A minibinder against HigA, one swap at a time

We start with a helical minibinder of 84 residues that rests its first and third helices against the target, a bacterial addiction module antidote protein of the HigA family. All the structures and binding effects here are computed, and would need experiments to confirm them.

The target sequence: MKETRIPPVHPGEVLLEDFLKPLEISQYRLAKEMKVYPRKINEIVLRKRSITADTALRLSRYFGTSAELWMNLQALYDLEKTRDEIEEKVEREVAPLVRDKLNLVPA

The starting binder: SNEEAFQGALKVLKSLARKAKYKAARAAAVGASPEHMKQMDDIIKQMEETIEALKKDPENPLKYYLQGAGLFDEFLKVFLEARQ

Structure prediction before any mutation:
């Protein structure tokens, strides 16, 4: 947990580095075209705001990618960040479901 | 225009491939398993092939753009597993 690790990929990094910069689209223009406030875009790029499903749908419409690209990036970032912060606590506080002679009912 | 669409697709795909290569190199440096490294390298190869296919078929930029973005999504899933 305190060792050097590969940083997770934030969706704001992908938005800025892999779409806005190569396509020479400003954050202001993106916000205008997506019909969102420029602050929302800036905070995503600065990694201060999560991409919601609404934003993912707008990004996918504008850039032609899937909405799932953006949602997956966000979900994986959130999971890895939270794991780095609380994994040891969760392991102490939550016991795995005990598998004894009465096996779990199939889903 | 088609030329604008081609150039945009090419620039985005090259940027994504460069990012994937960078992240794979970082994974190797911190000891990602050989299995994960092979998976990442295979996906990067497919991204490179998609870029070349776009150059040979510039009339269909959306097709290759979508293919490359999908490959990057697949790469990220392997990359995050390799991180663990």
């Amino acid at each position: 947990m305190k060792e050097t690790r590969i940083p997770p990929v934030h969706p704001g990094e992908v938005l800025l580095e892999d779409f806005l910069k190569p396509l020479e689209i400003s954050q202001y223009r993106l916000a205008k075209e997506m019909k969102v406030y420029p602050r929302k875009i800036n905070e995503i790029v600065l990694r201060k705001r999560s991409i919601t499903a609404d934003t993912a749908l707008r990004l996918s419409r504008y850039f032609g990618t899937s909405a799932e690209l953006w949602m997956n990036l966000q979900a994986l970032y959130d999971l890895e960040k939270t794991r780095d912060e609380i994994e040891e606590k969760v392991e102490r506080e939550v016991a795995p479901l005990v598998r004894d002679k009465l096996n779990l009912v199939p889903a | 225009s088609n030329e604008e669409a081609f150039q945009g697709a090419l620039k985005v795909l090259k940027s994504l491939a460069r990012k994937a290569k960078y992240k794979a190199a970082r994974a190797a440096a911190v000891g990602a398993s050989p299995e994960h490294m092979k998976q990442m390298d295979d996906i990067i190869k497919q991204m490179e092939e998609t870029i070349e296919a776009l150059k040979k078929d510039p009339e269909n930029p959306l097709k290759y753009y979508l293919q490359g973005a999908g490959l990057f999504d697949e790469f990220l899933k392997v990359f995050l597993e390799a991180r663990q």

Along helix 1, the binder's V12 and L16 meet the target's F19, its S15 hydrogen bonds to target D18, and its K19 forms salt bridges with target E13 and D18. Along helix 3, the binder's F72, L76 and L80 follow a row of target leucines, L69, L73 and L76. Each design makes one swap in the template, meaning the best binder so far, and is compared with it.

Variant D73S, scored against the target, shows a predicted loss in affinity. The aspartate on helix 3 lies against target L69, which the shorter serine hardly reaches. That lost reach may be the cost, and we keep D73.

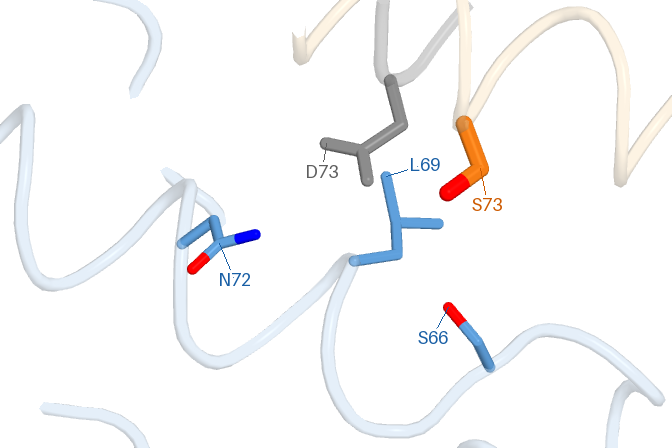
The D73S swap beside target S66, L69 and N72, with the old side chain gray, the new one orange and target residues blue. Only one of the repeated predictions is pictured each time, with dashes for its possible hydrogen bonds; some don't hold up in repeat predictions, and the text doesn't count them.

The computed verdict on R83L is greatly improved binding. Near the end of helix 3, the binder's arginine forms a salt bridge with target E80 and a hydrogen bond to the backbone of target I6, but it also sits close to the target's positive R5. Leucine gives up those bonds and simply leans on target E80. Elsewhere, binder V12 and L66 pick up target P22 and G64, respectively, while binder K23 leaves target V9. Relief from charge repulsion plausibly outweighs the lost bonds. This design becomes the template.

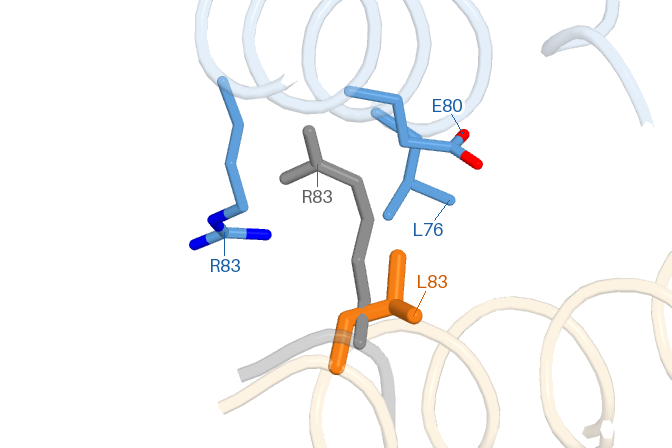
R83L with target L76, E80 and R83, the old binder laid onto the new pose.

Modeling suggests that, upon L16F, the binder loses much of its affinity. The leucine on helix 1 touches target D18 and F19, whereas phenylalanine keeps only F19. Its neighbors suffer too: binder V12 loses target F19, and binder S15 loses its bond to the backbone of target E17. The ring seems too bulky for this spot, so L16 stays.

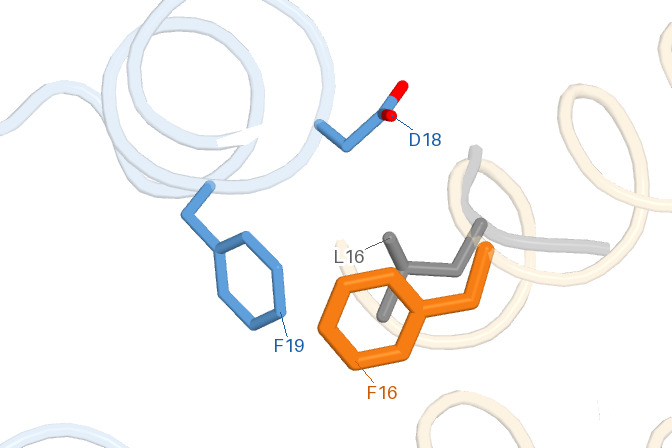
L16F with target D18 and F19, the old binder laid onto the new pose.

Variant D73H comes out with a large predicted loss in affinity. In the current template, the aspartate hydrogen bonds to target S66 as well as touching target L69. With histidine, the binder cannot be placed reliably, so we have no new contacts to interpret. Taken with the serine result, this suggests that aspartate's size and charge suit the site, and it remains.

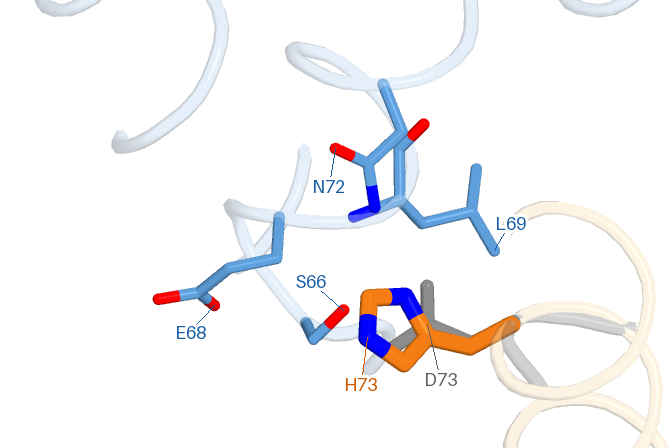
D73H near target S66, E68, L69 and N72, the variant laid onto the earlier design's pose.

For Q84Y, the predicted verdict is much worse binding. The glutamine at the binder's tip only grazes target L79. Tyrosine spreads across target L76, L79, E80 and R83, and binder Y65 gains target F19. These added contacts do not explain the loss, and the template keeps Q84.

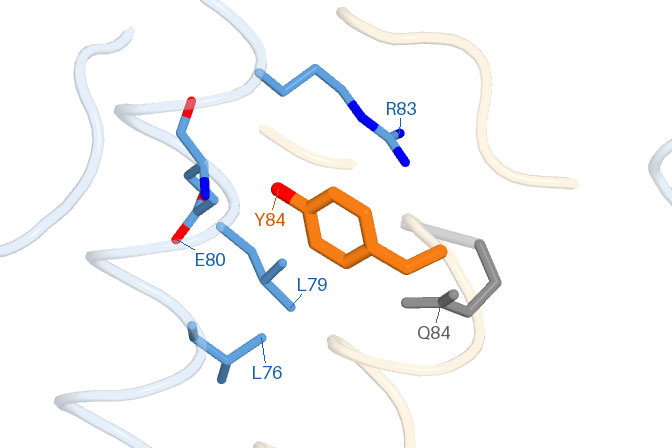
Q84Y beside target L76, L79, E80 and R83.

Upon S15A, modeling suggests a steep fall in affinity. The serine on helix 1 hydrogen bonds to target D18 and to the backbone of target E17. Alanine lacks the hydroxyl, and the modeled complex has no trustworthy arrangement. That small polar group probably helps locate the helix, so we retain it.

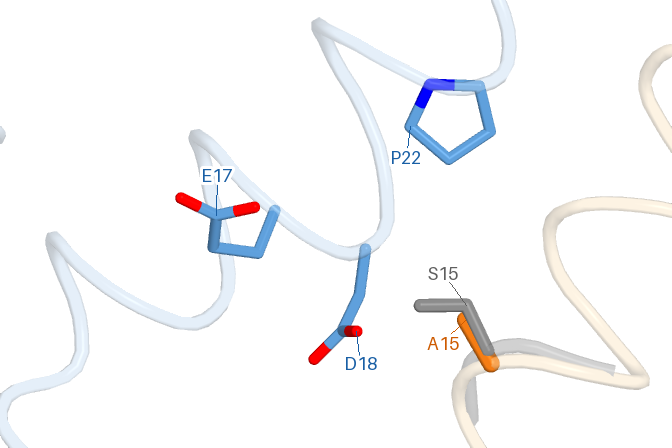
S15A beside target E17, D18 and P22.

Variant A69V, scored against the target, gives a predicted gain in affinity. The alanine on helix 3 only brushes target T65 and L69, while valine makes firm contact with T65. Its branched side chain likely fills some spare room, and the gain comes despite a lost salt bridge between binder K11 and target E24. The template now carries R83L and A69V.

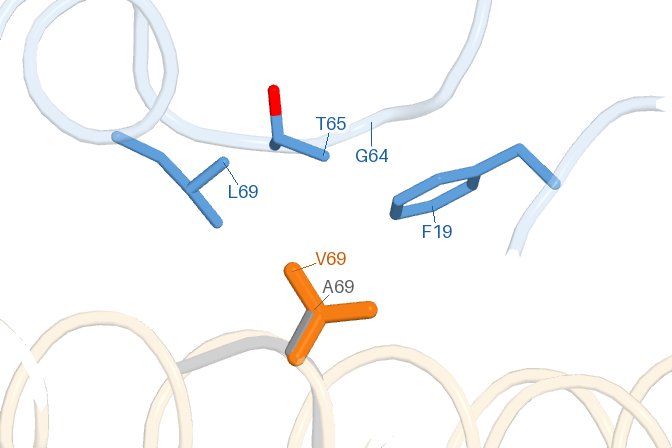
A69V among target F19, G64, T65 and L69.

The modeled verdict on K19R is sharply worsened binding. The lysine on helix 1 lies along target V9 and V14 and pairs with the acidic E13 and D18. Arginine preserves those salt bridges but loses V9. Binder Y22 also loses target V9 and its bond to the backbone of target P7, and binder K23 parts from target E80. Charge alone is apparently insufficient, and lysine's slimmer shape may let its neighbors settle. K19 stays.

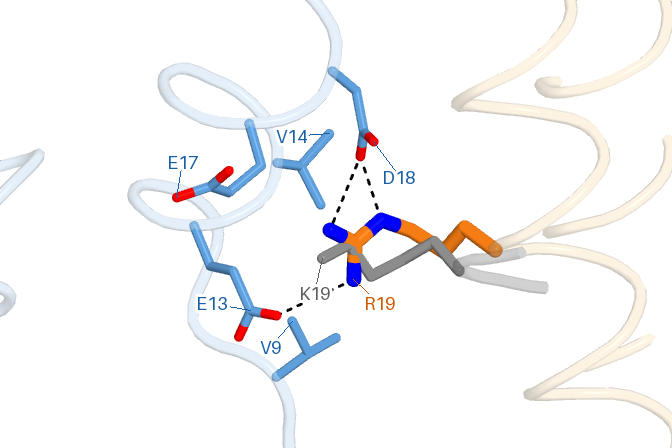
K19R among target V9, E13, V14, E17 and D18.

Modeling suggests that, upon L83Q, the binder retains about the same affinity. Glutamine keeps the backbone hydrogen bond to target R83 but drops leucine's contact with target E80, and binder R26 leaves target P7. This hints that the earlier gain here owes more to removing arginine than to adding leucine. The template keeps L83.

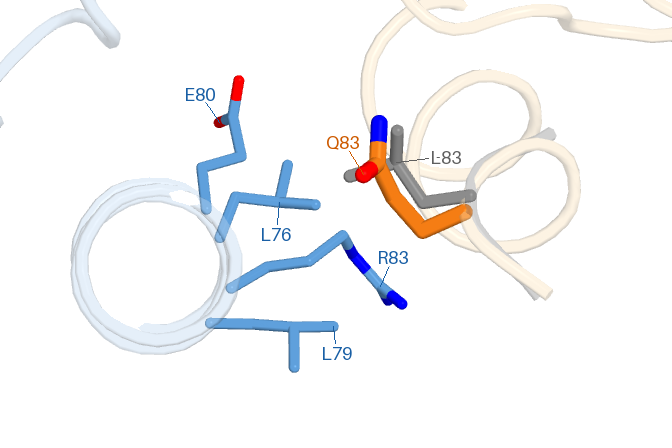
L83Q beside target L76, L79, E80 and R83.

Variant V30S shows essentially no change in predicted affinity. In this template, neither valine nor serine at this helix 1 position holds a lasting contact with the target, which probably explains the indifference. We leave V30 in place.

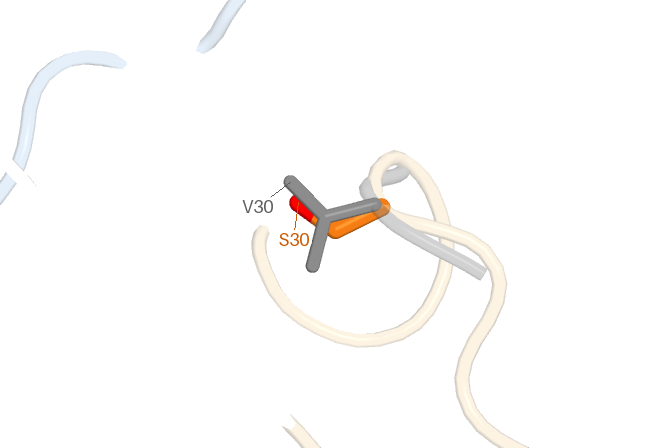
V30S, with no target residue close enough to be drawn.

For F79Y, the computed verdict is steady binding. Both rings lie against target L76 and E80 from helix 3. Tyrosine's hydroxyl adds a hydrogen bond to E80, while the binder's L76 loses touch with the target's L76. The changes may offset each other, and the swap is not carried forward.

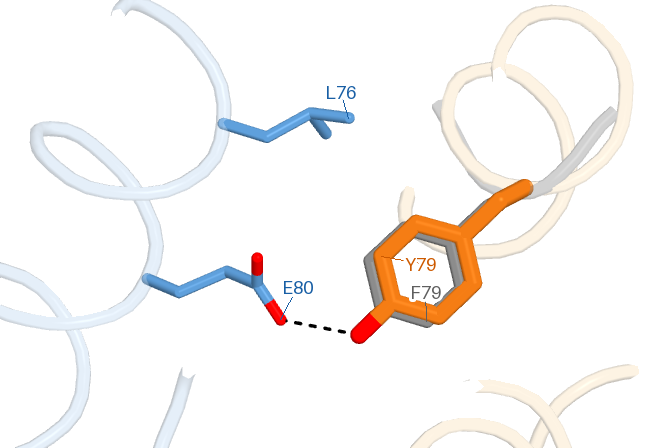
F79Y beside target L76 and E80.

Upon K19N, the modeled binder loses a great deal of affinity. The short, neutral asparagine hydrogen bonds to target D18, but lysine's salt bridges and its contacts with target V9 and V14 are gone. The binder shifts, making some new contacts elsewhere while its Y22 comes away from target I6, P7 and V9. Length and charge both seem to matter, and we keep lysine.

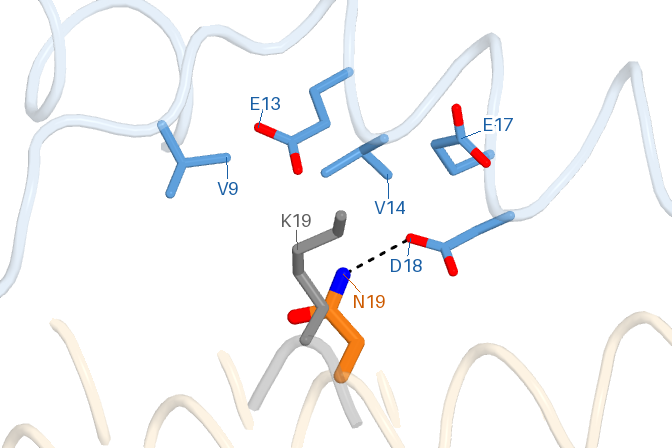
K19N among target V9, E13, V14, E17 and D18.

Variant K77D, scored against the target, leaves predicted affinity about where it is. The lysine on helix 3 scarcely meets target N72. Aspartate hydrogen bonds to it, while contact between binder L76 and target L76 lapses. Since even a charge reversal is tolerated, this position looks peripheral. The template is unchanged.

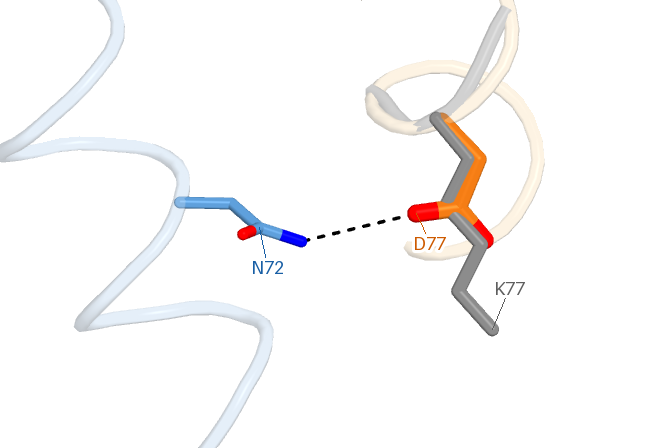
K77D beside target N72.

The predicted verdict on L80V is worsened binding. Both side chains reach target L76 from helix 3, but with valine, the binder's own L76 trades target L76 for target L69. The shorter residue may support this hydrophobic patch less well, and valine is generally less suited to a helix. L80 stays.

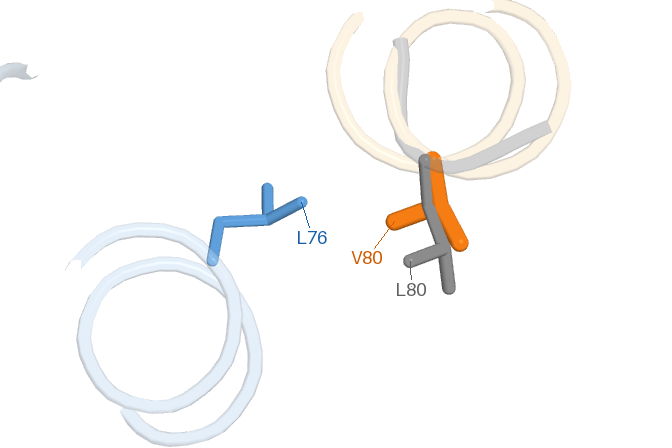
L80V beside target L76.

Modeling suggests that S15H costs the binder much of its affinity. Histidine retains serine's hydrogen bonds to target E17 and D18 and also reaches target P22. Meanwhile, binder V12 loses P22 and binder R26 loses target P7. With alanine also faring poorly, we can infer that this site needs both hydrogen bonding and small size, so serine remains.

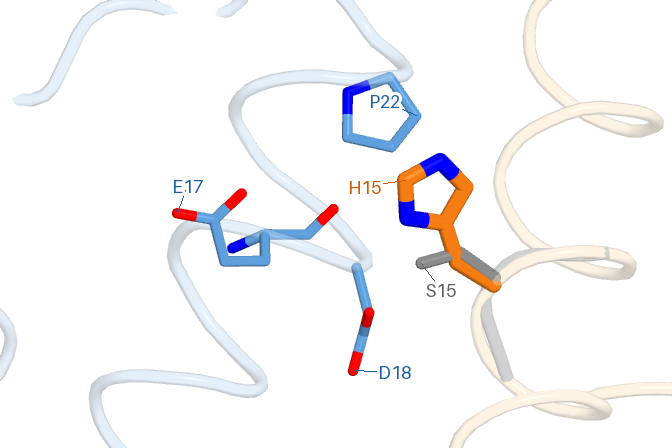
S15H beside target E17, D18 and P22.

Variant K19Y brings a large computed loss in affinity. Tyrosine still covers target V9 and V14 but cannot form salt bridges with E13 and D18. Once again, binder Y22 lets go of the target loop around P7. Lysine appears to combine the charge and the narrow shape this site favors, and it stays.

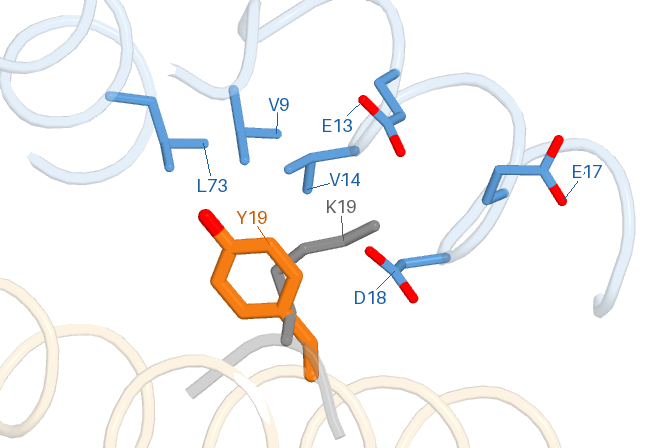
K19Y among target V9, E13, V14, E17, D18 and L73.

For F79N, the modeled verdict is improved binding. Asparagine keeps phenylalanine's contact with target L76 and gives up target E80. Around it, binder L83 gains target L76 and L79, and binder L76 gains target L69, though binder R26 leaves target P7. Removing the ring, which the tyrosine swap preserves, may let helix 3 nestle closer. F79N joins R83L and A69V in the template.

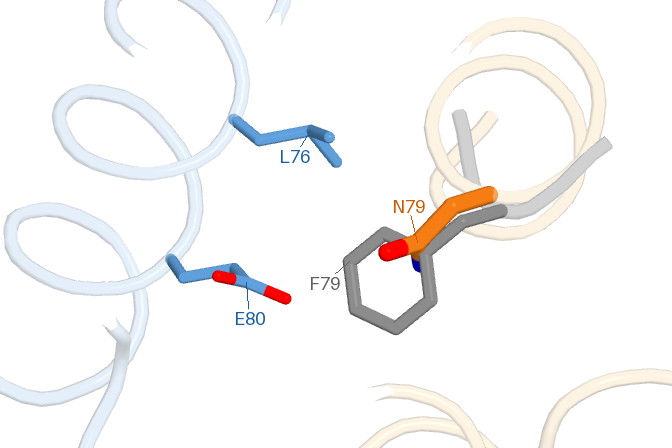
F79N beside target L76 and E80.

Upon L76R, modeling points to a large drop in affinity. This binder leucine sits among the target's L69, L73 and L76. Arginine reaches target L69, N72 and L73 but loses target L76. Over on helix 1, the salt bridges from binder K23 to target E80 and from binder R26 to target D84 also disappear. A charge is probably costly to bury among leucines, and we keep the template.

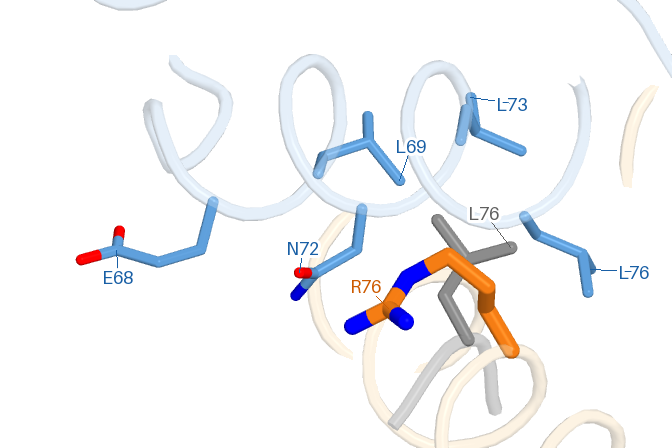
Binder L76R among target E68, L69, N72, L73 and L76.

Variant Q84F, scored against the target, shows little change in predicted affinity. The terminal glutamine has no stable partner here, while phenylalanine meets target L79 and R83, and binder L80 gains target N72. As with tyrosine, extra contact brings no benefit, so Q84 stays. The two rings are tested on different templates, and the contacts leave their different outcomes unexplained.

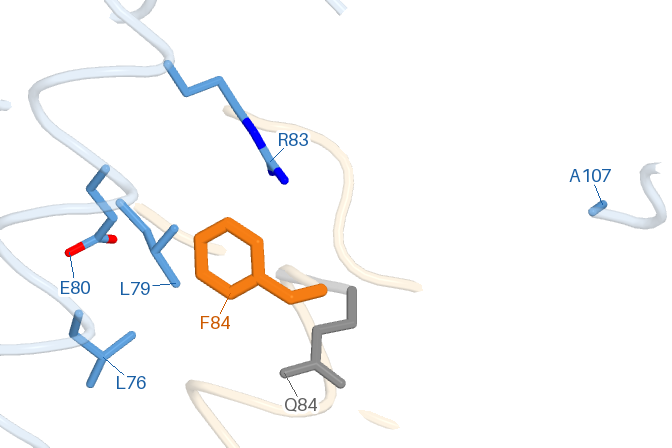
Q84F near target L76, L79, E80, R83 and A107.

The best design overall carries A69V, F79N and R83L. It is predicted to bind far better than the starting binder, and its interface is modeled with confidence.

Its sequence: SNEEAFQGALKVLKSLARKAKYKAARAAAVGASPEHMKQMDDIIKQMEETIEALKKDPENPLKYYLQGVGLFDEFLKVNLEALQ

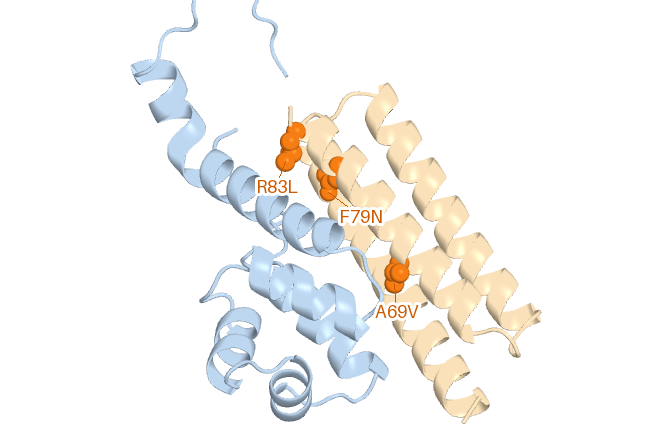
The whole final complex, with the target pale blue, the binder pale orange and the side chains that differ from the start as orange spheres.

So what does this target want from a binder? On helix 1, the predictions favor a precise fit around the target's acidic E13 and D18: a small hydrogen bonding serine at binder position 15, leucine at 16 and lysine at 19. In the final model, binder Y22 lies along the target loop from I6 to V9, and binder K23 and R26 pair with target E80, though no swap tests these directly.

On helix 3, the predictions favor leucines at binder positions 76 and 80 against the target's leucine row, aspartate at 73 by target S66, and valine at 69, which ends up against target F19. They prefer asparagine to an aromatic ring at binder position 79, and a neutral leucine or glutamine at 83. Binder positions 30 and 77 tolerate the swaps tried.

The predictions argue against rings at binder positions 15, 16 and 73, against trimming the side chains at 15, 73 and 80, and against arginine at 19, 76 or 83. An aromatic residue at the binder's tip is neutral at best. Above all, they favor side chains that fit their own site while leaving their neighbors room to reach the target.